An antibody Fv against glucose 1-dehydrogenase, mutation by mutation

The surface this antibody covers is mostly helical, with a short loop at one edge, and it mixes hydrophobic side chains with charged and polar ones. It belongs to glucose 1-dehydrogenase from Bacillota, and the sequence used may be only one domain of the enzyme. Nothing here is measured: every structure and every outcome is a prediction.

The target sequence is MANGNKVAIITGGGSGLGQSTAFRLAEEKVNIVVVDISEEGGKETVEMVKKLGVEAIFIKADVSKQEDVKNMSIKR

The starting Fv is VH: EVQLQQSGAELVRAGSSVKMSCKASGYDFTKYFYNWVKQRPGQGLEWIGYISLYYDYIKYNEKFKGKTTLTVDKSSSTAYMQLRSLTSEDSAVYFCARTGLYLEGEPEDYWGQGTTLTVSS VL: DISMTQGTSSLSARLGDRVTISCRASQDISNFLNWYQQKPDGTVSLLIYYASNLQSGVPSRFSGSGSGTDYSLTISTLEQEDIATYFCQQDLIRKLTFGGGTKLEIK

Backbone model:
């Protein structure tokens, strides 16, 4: 398990700077939760960061909606 | 100095295959995405796909799935594109282009000089 | 998919003119918009990245502006060496989508 119990939640992680941030943190062996409205982009990010040996999941959410953000969680 | 040197012009027969190269120098080849772009005479630029060695990932434009195969060779710092079942529609200039993460400072985009492919009957 | 539209395919201007080339994305691309110059010999060079940032070595007469879906490239004072075709390109999802290009000629 990369970086033990460290997990980062990356909103907008399916594209743009959010995706790049997810890649950079995975290089440092941080586990990743990708949160994005884009299912395609979010799943691509998860697939690529897992190649670096970390755990990752995708959560489809529109972060402009507060209830979606409040319901996010991760278990290892 | 970042350089992308592409292989020379190709004249090939319809129905055959061709494999072009894009040799990188001046930087760590493995950390970037290598894109391929098609430009037919007098026309715009059309993205074919990318390959990343570091992330072990390939993404194709749907139009080019089945037509193309992208590969990389770490030992020679070279990206390759193979085109199969060639027709006159494949006659074009093909560029390789490096892209990166864009997290800090300068952009990481660089383009090769292009490879001209002519497909004959 | 995201499409990019350049409304003008060809533009003629005189030396010294101010030239503006427009580009529209089919959806908000959050300034993940580049401008490329293709010289008559086929060489492609990055001019502007992230909508408004000037690439190192590019003359200050070039500038980019815009946001959301609407973007522009401006050449403040047109020079002979600026004869080229200009492409906008989005890279929001690591799929390089290009506008159709605007060929700039000097009359």
């Amino acid at each position: 398990m990369a970086n033990g119990n460290k997990v980062a939640i990356i909103t907008g992680g399916g594209s743009g700077l959010g995706q790049s941030t997810a890649f950079r943190l995975a290089e440092e062996k941080v586990n990743i939760v990708v949160v994005d409205i884009s299912e395609e982009g979010g799943k691509e990010t998860v697939e690529m960061v897992k190649k670096l040996g970390v755990e990752a999941i995708f959560i489809k959410a529109d972060v402009s909606k507060q209830e979606d953000v409040k319901n996010m969680s991760i278990k290892r | 100095e970042v350089q992308l040197q592409q292989s020379g012009a190709e004249l090939v027969r319809a129905g055959s295959s061709v494999k072009m190269s894009c040799k990188a120098s001046g930087y760590d080849f493995t950390k970037y995405f290598y894109n391929w772009v098609k430009q037919r005479p007098g026309q715009g630029l059309e993205w074919i796909g990318y390959i990343s060695l570091y992330y072990d990932y390939i993404k194709y434009n749907e139009k080019f799935k089945g037509k193309t195969t992208l590969t990389v060779d770490k030992s020679s710092s070279t990206a390759y594109m193979q085109l199969r079942s060639l027709t006159s529609e494949d006659s074009a200039v093909y560029f390789c282009a490096r892209t990166g993460l864009y997290l800090e400072g300068e952009p990481e985009d660089y383009w090769g000089q292009g490879t001209t492919l002519t497909v004959s009957s | 998919d995201i499409s990019m539209t350049q409304g003008t395919s060809s533009l003629s201007a005189r030396l010294g003119d101010r030239v503006t080339i427009s580009c529209r994305a089919s959806q908000d691309i959050s300034n993940f918009l580049n401008w490329y110059q293709q010289k008559p010999d086929g060489t492609v060079s990055l001019l502007i990245y992230y909508a408004s940032n000037l690439q190192s070595g590019v003359p200050s007469r070039f500038s980019g502006s815009g946001s959301g879906t609407d973007y522009s490239l401006t050449i403040s004072t047109l020079e002979q060496e600026d004869i080229a075709t200009y492409f906008c390109q989005q890279d929001l999802i690591r799929k390089l989508t290009f506008g159709g290009g605007t060929k700039l000629e000097i009359k």

Numbering is sequential along each chain. Antibody residues carry VH or VL, and residues without a prefix are the target's. At the start, CDR-H2 lies against F23, E27 and the helix carrying E44, E47, M48, K51 and L52. CDR-H3 meets S20, F23 and R24, while VL reaches the loop residues S15 and G16 and the helix just beyond. A script chooses the mutations, and each round is compared with the reference, the best design up to that point.

Round 1 builds VH F33L from the starting design, and it is predicted to be the weaker binder. In CDR-H1, the phenylalanine only grazes F23 and M48. The leucine variant cannot be placed reliably, so there are no new contacts to compare. The ring may fill space or support neighbouring loops in a way that leucine cannot.

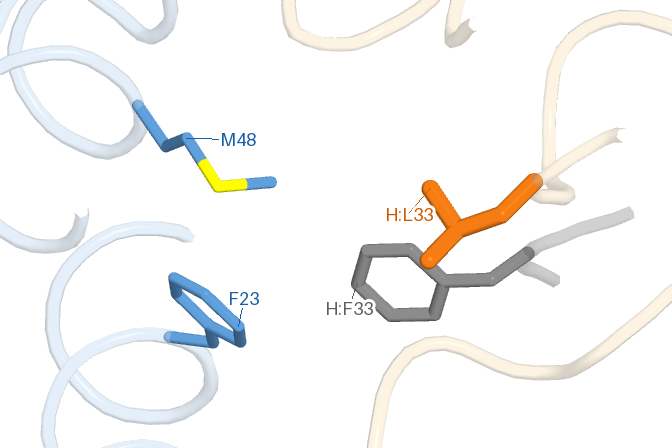
VH F33L is shown near F23 and M48, with the old side chain gray, the new one orange and target residues blue. In every panel, a dashed line is a polar contact in that particular model; the text counts only contacts that most of the models share.

In round 2, carrying VH Y57L, the modelled complex appears far less stable than the reference. This CDR-H2 tyrosine rests against E47 and M48. Again the variant's position is uncertain, but a broad ring plausibly covers this patch of helix better than a shorter, branched side chain.

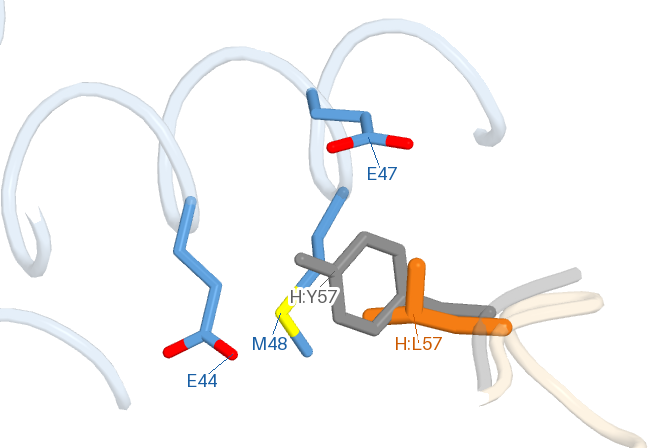
VH Y57L is shown with E44, E47 and M48.

With VH D56P in round 3, predicted binding worsens sharply. The aspartate, also in CDR-H2, lies against K51 and forms a salt bridge with it. Proline removes the charge and restricts the backbone. Either could be costly, and without a dependable model of the variant we cannot separate them.

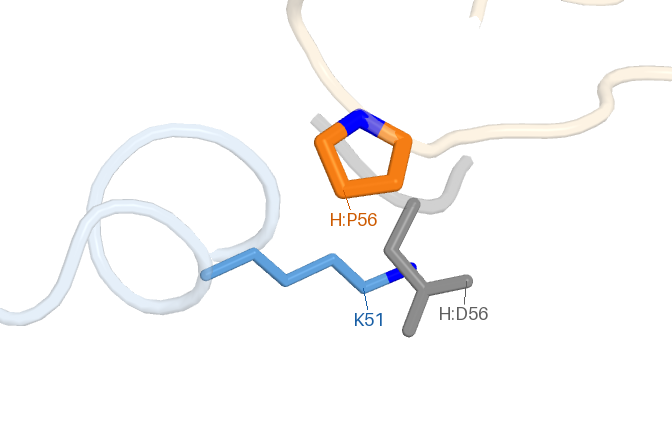
VH D56P is shown with K51.

Round 4 makes VH G105H + VL S30D, which is predicted to be by far the stronger binder and becomes the reference. Neither position, in CDR-H3 and CDR-L1 respectively, touches the target steadily before or after. The changes lie elsewhere: VH Y102 takes over from VH L103 in packing against S20 and R24, VH Y50 gains a hydrogen bond to E44, and VH Y55 loses its bond to E27. Replacing a flexible glycine may reshape CDR-H3, but the mutations arrive together, so neither can take the credit.

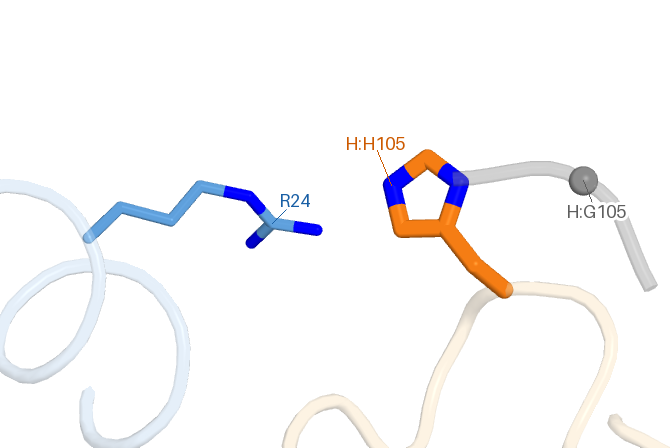
VH G105H is shown with R24, with the old binder laid onto the new pose.

Carrying VH Y50S + VH L101D in round 5, the computed complex appears much less stable. Serine at VH 50, in CDR-H2, loses the hydrogen bond to E44. In CDR-H3, the leucine brushes F23 and E27, whereas the aspartate makes no lasting contact. VH Y57 gains a bond to E44 but leaves E47, and VH Y102 leaves R24. Both shortening the tyrosine and putting an acid near E27 are plausible costs.

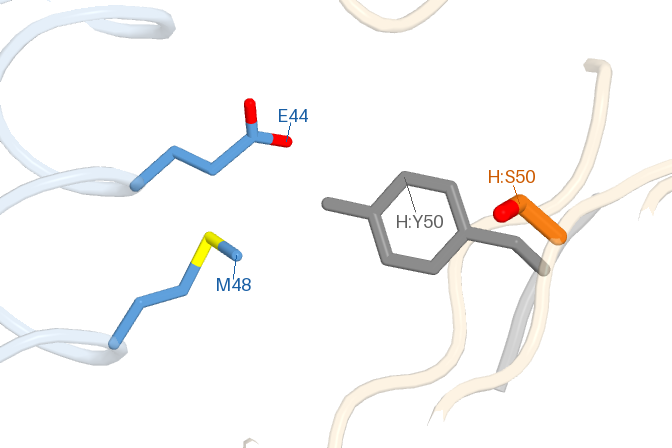
VH Y50S is shown with E44 and M48.

Predicted binding holds with VL I93D in round 6, and the reference stays. The CDR-L3 isoleucine just skims S15, and the aspartate has no steady partner. With so little contact to lose, this position seems able to accept a charge.

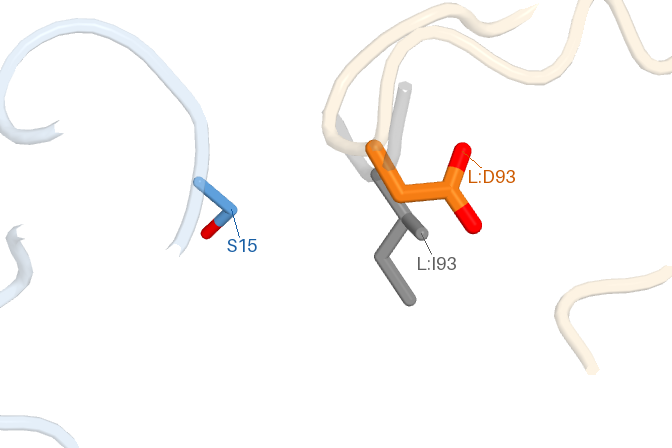
VL I93D is shown with S15.

The round 7 variant, VH Y54F + VH Y57I, is expected to be much the weaker binder. Phenylalanine at VH 54, in CDR-H2, keeps the tyrosine's contact with L52. Isoleucine at VH 57 keeps E47 and M48 but misses E44, which the tyrosine covers in the current reference. Round 2 makes VH 57 the likelier cause, although the missing hydroxyl at VH 54 may contribute.

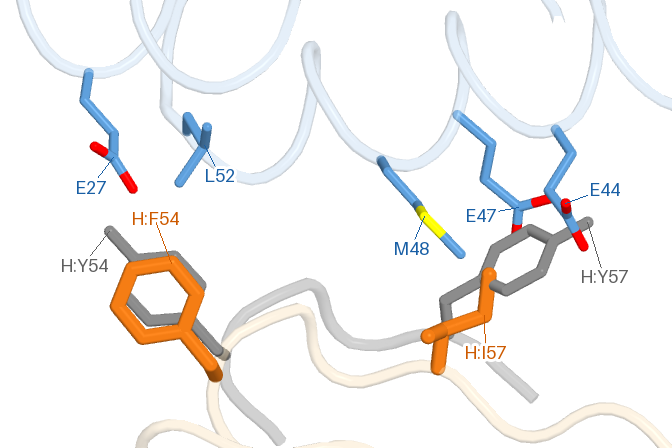
VH Y57I and VH Y54F are shown with E27, E44, E47, M48 and L52.

In round 8, with VH Y50W + VH Y55Q, the modelled complex appears far less stable. Tryptophan at VH 50 trades the E44 hydrogen bond for packing against M48. At VH 55, in CDR-H2, the tyrosine touches F23, M48 and L52, while glutamine keeps only the last two. VH K59 also loses a salt bridge to E40. A polar amide is probably a poor match for three hydrophobic partners, but the bulky tryptophan could share the blame.

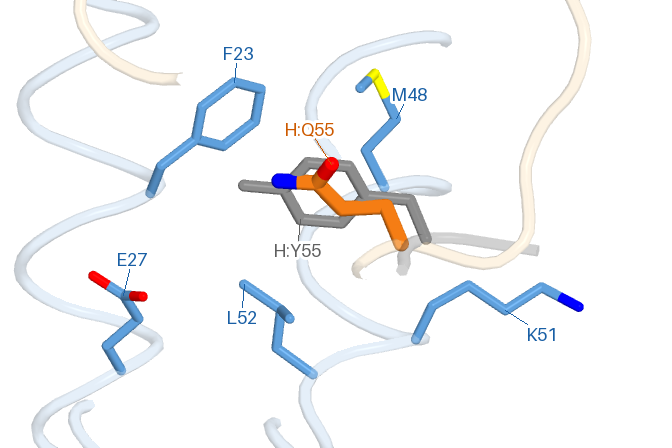
VH Y55Q is shown with F23, E27, M48, K51 and L52.

With VH Y57V in round 9, predicted binding worsens. Like isoleucine, valine touches E47 and M48 without reaching E44. A new backbone hydrogen bond from VH D56 to K51 and packing of VH Y102 against E27 do not compensate. All three aliphatic replacements at VH 57 belong to designs that fare worse, which suggests that hydrophobicity alone cannot replace the ring's reach.

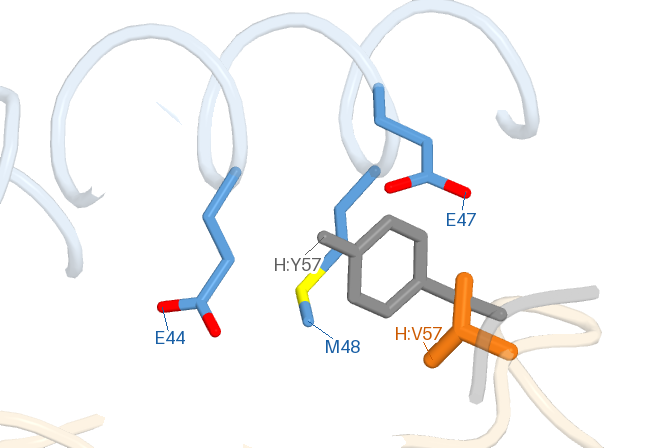
VH Y57V is shown with E44, E47 and M48.

Round 10 builds VH L101F + VL F32D, computed to be a far weaker binder. The new ring at VH 101 packs against F23, which leucine hardly reaches. In CDR-L1, however, the ring covering G16 and L17 gives way to an aspartate that only grazes G16. VH Y102 also loses its packing against S20 and R24. Uncovering L17 and disturbing CDR-H3 may each outweigh the new contact.

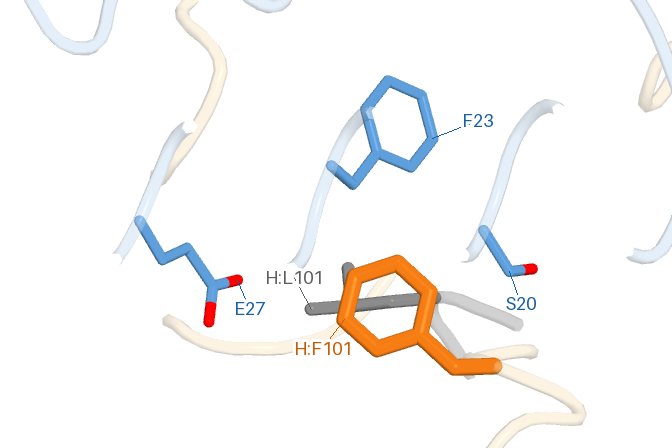
VH L101F is shown with S20, F23 and E27, with the old binder laid onto the new pose.

Carrying VH L103P in round 11, the predicted complex appears more stable, and this design becomes the reference. The leucine's backbone forms a hydrogen bond with S20, whereas proline only brushes that residue, so the contacts do not explain the gain. Proline may stiffen CDR-H3 in a shape that suits the target.

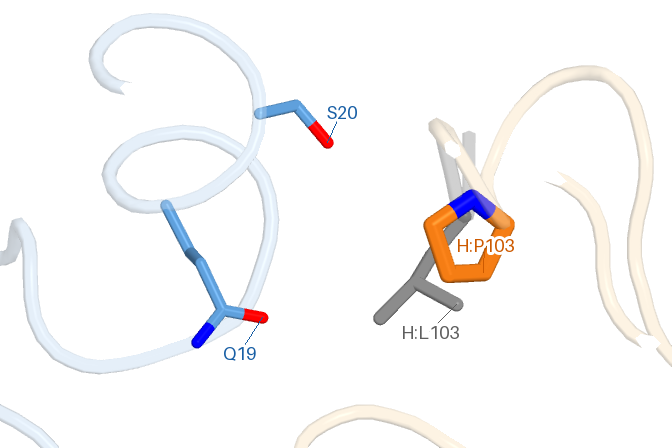
VH L103P is shown with Q19 and S20.

Modelled binding holds with VL L92E in round 12, and the mutation is not kept. This CDR-L3 position loses its packing against S15 but retains a backbone-to-backbone hydrogen bond with G16, which needs no particular side chain. Elsewhere, VH K59 shifts its packing from E44 to E40, and VH Y54 leaves L52, with no evident net cost.

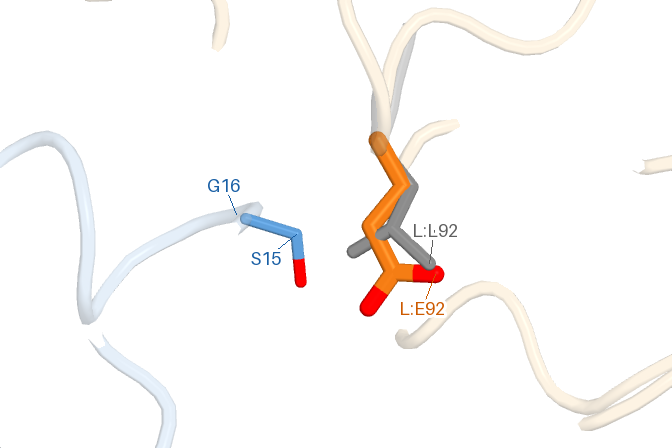
VL L92E is shown with S15 and G16.

Round 13 makes VL Q55K, which is predicted to bind far more weakly. Neither side chain at this CDR-L2 position has steady contact with the target. VH Y50 even gains packing against M48, and VH H105 a hydrogen bond to R24, so the contacts leave the loss unexplained. An indirect effect of the added charge is possible.

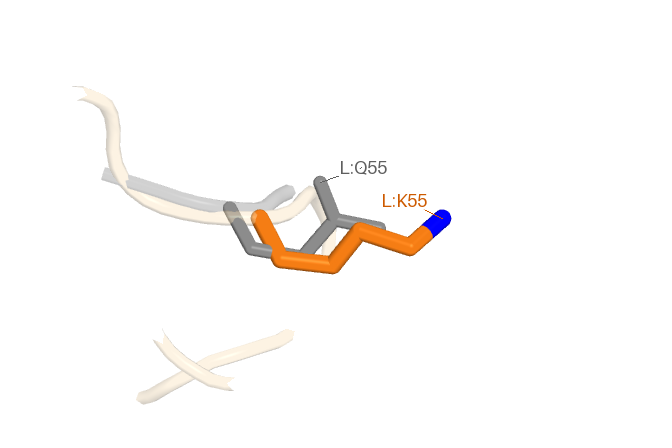
VL Q55K is shown with no target residue close enough to be drawn.

With VL Y50F in round 14, the computed complex appears about as stable as the reference, which is retained. The CDR-L2 tyrosine has only a glancing contact with L17, and phenylalanine has no steady one, while VH Y102 picks up F23. The hydroxyl seems to matter little here.

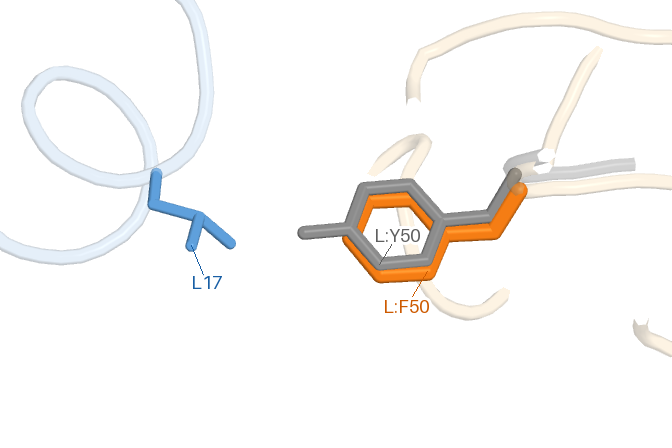
VL Y50F is shown with L17.

With VH Y55F in round 15, predicted binding improves, giving a new reference. The ring still packs against F23, M48 and L52, and VH Y50 now meets M48 as well. The tyrosine's bond to E27 disappears back in round 4, so removing the hydroxyl may spare the cost of burying an unpaired polar group. This also fits round 8, where the design with glutamine here fares poorly.

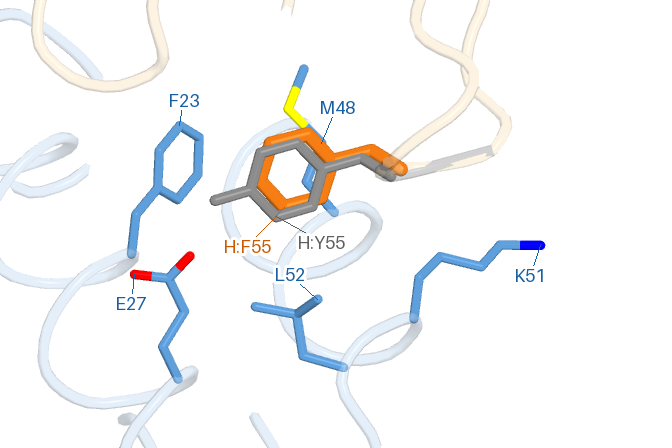
VH Y55F is shown with F23, E27, M48, K51 and L52.

The best design overall carries VH Y55F + VH L103P + VH G105H + VL S30D. It is predicted to bind far better than the start, and its interface is modelled with confidence.

Its sequence is VH: EVQLQQSGAELVRAGSSVKMSCKASGYDFTKYFYNWVKQRPGQGLEWIGYISLYFDYIKYNEKFKGKTTLTVDKSSSTAYMQLRSLTSEDSAVYFCARTGLYPEHEPEDYWGQGTTLTVSS VL: DISMTQGTSSLSARLGDRVTISCRASQDIDNFLNWYQQKPDGTVSLLIYYASNLQSGVPSRFSGSGSGTDYSLTISTLEQEDIATYFCQQDLIRKLTFGGGTKLEIK

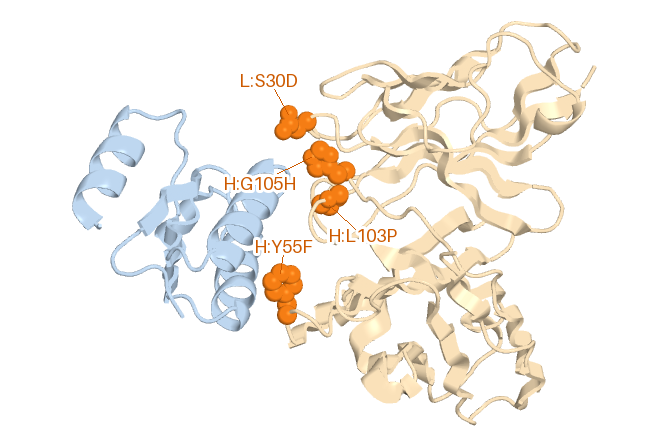
The whole final complex shows the target in pale blue, the binder in pale orange and the side chains that differ from the start as orange spheres.

For this target, the predictions favor aromatic side chains over the hydrophobic patch of F23, M48 and L52: phenylalanine at VH 55 and VH 33, with tyrosine at VH 57 spanning E44, E47 and M48. Tyrosines at VH 50 and VH 54 and the VL F32 ring over G16 and L17 also look worth keeping, though they are changed only in pairs of mutations. Around that patch, the models favor complementary charges, with VH D56 facing K51 and VH K59 facing E40 and E44.

On the other helix, the favored design has VH Y102 against S20 and R24 and bonded to E27, VH E104 bonded to S20, and VL R94 bonded to Q19. Proline at VH 103 and the VH H105 and VL D30 pair appear to help indirectly. VL 92 and VL 93 each tolerate an acid, and VL 50 can lose its hydroxyl. The predictions argue against aliphatic replacements at VH 33 or VH 57, proline at VH 56 and lysine at VL 55, and, less certainly, against polar replacements for the rings at VH 55 and VL 32.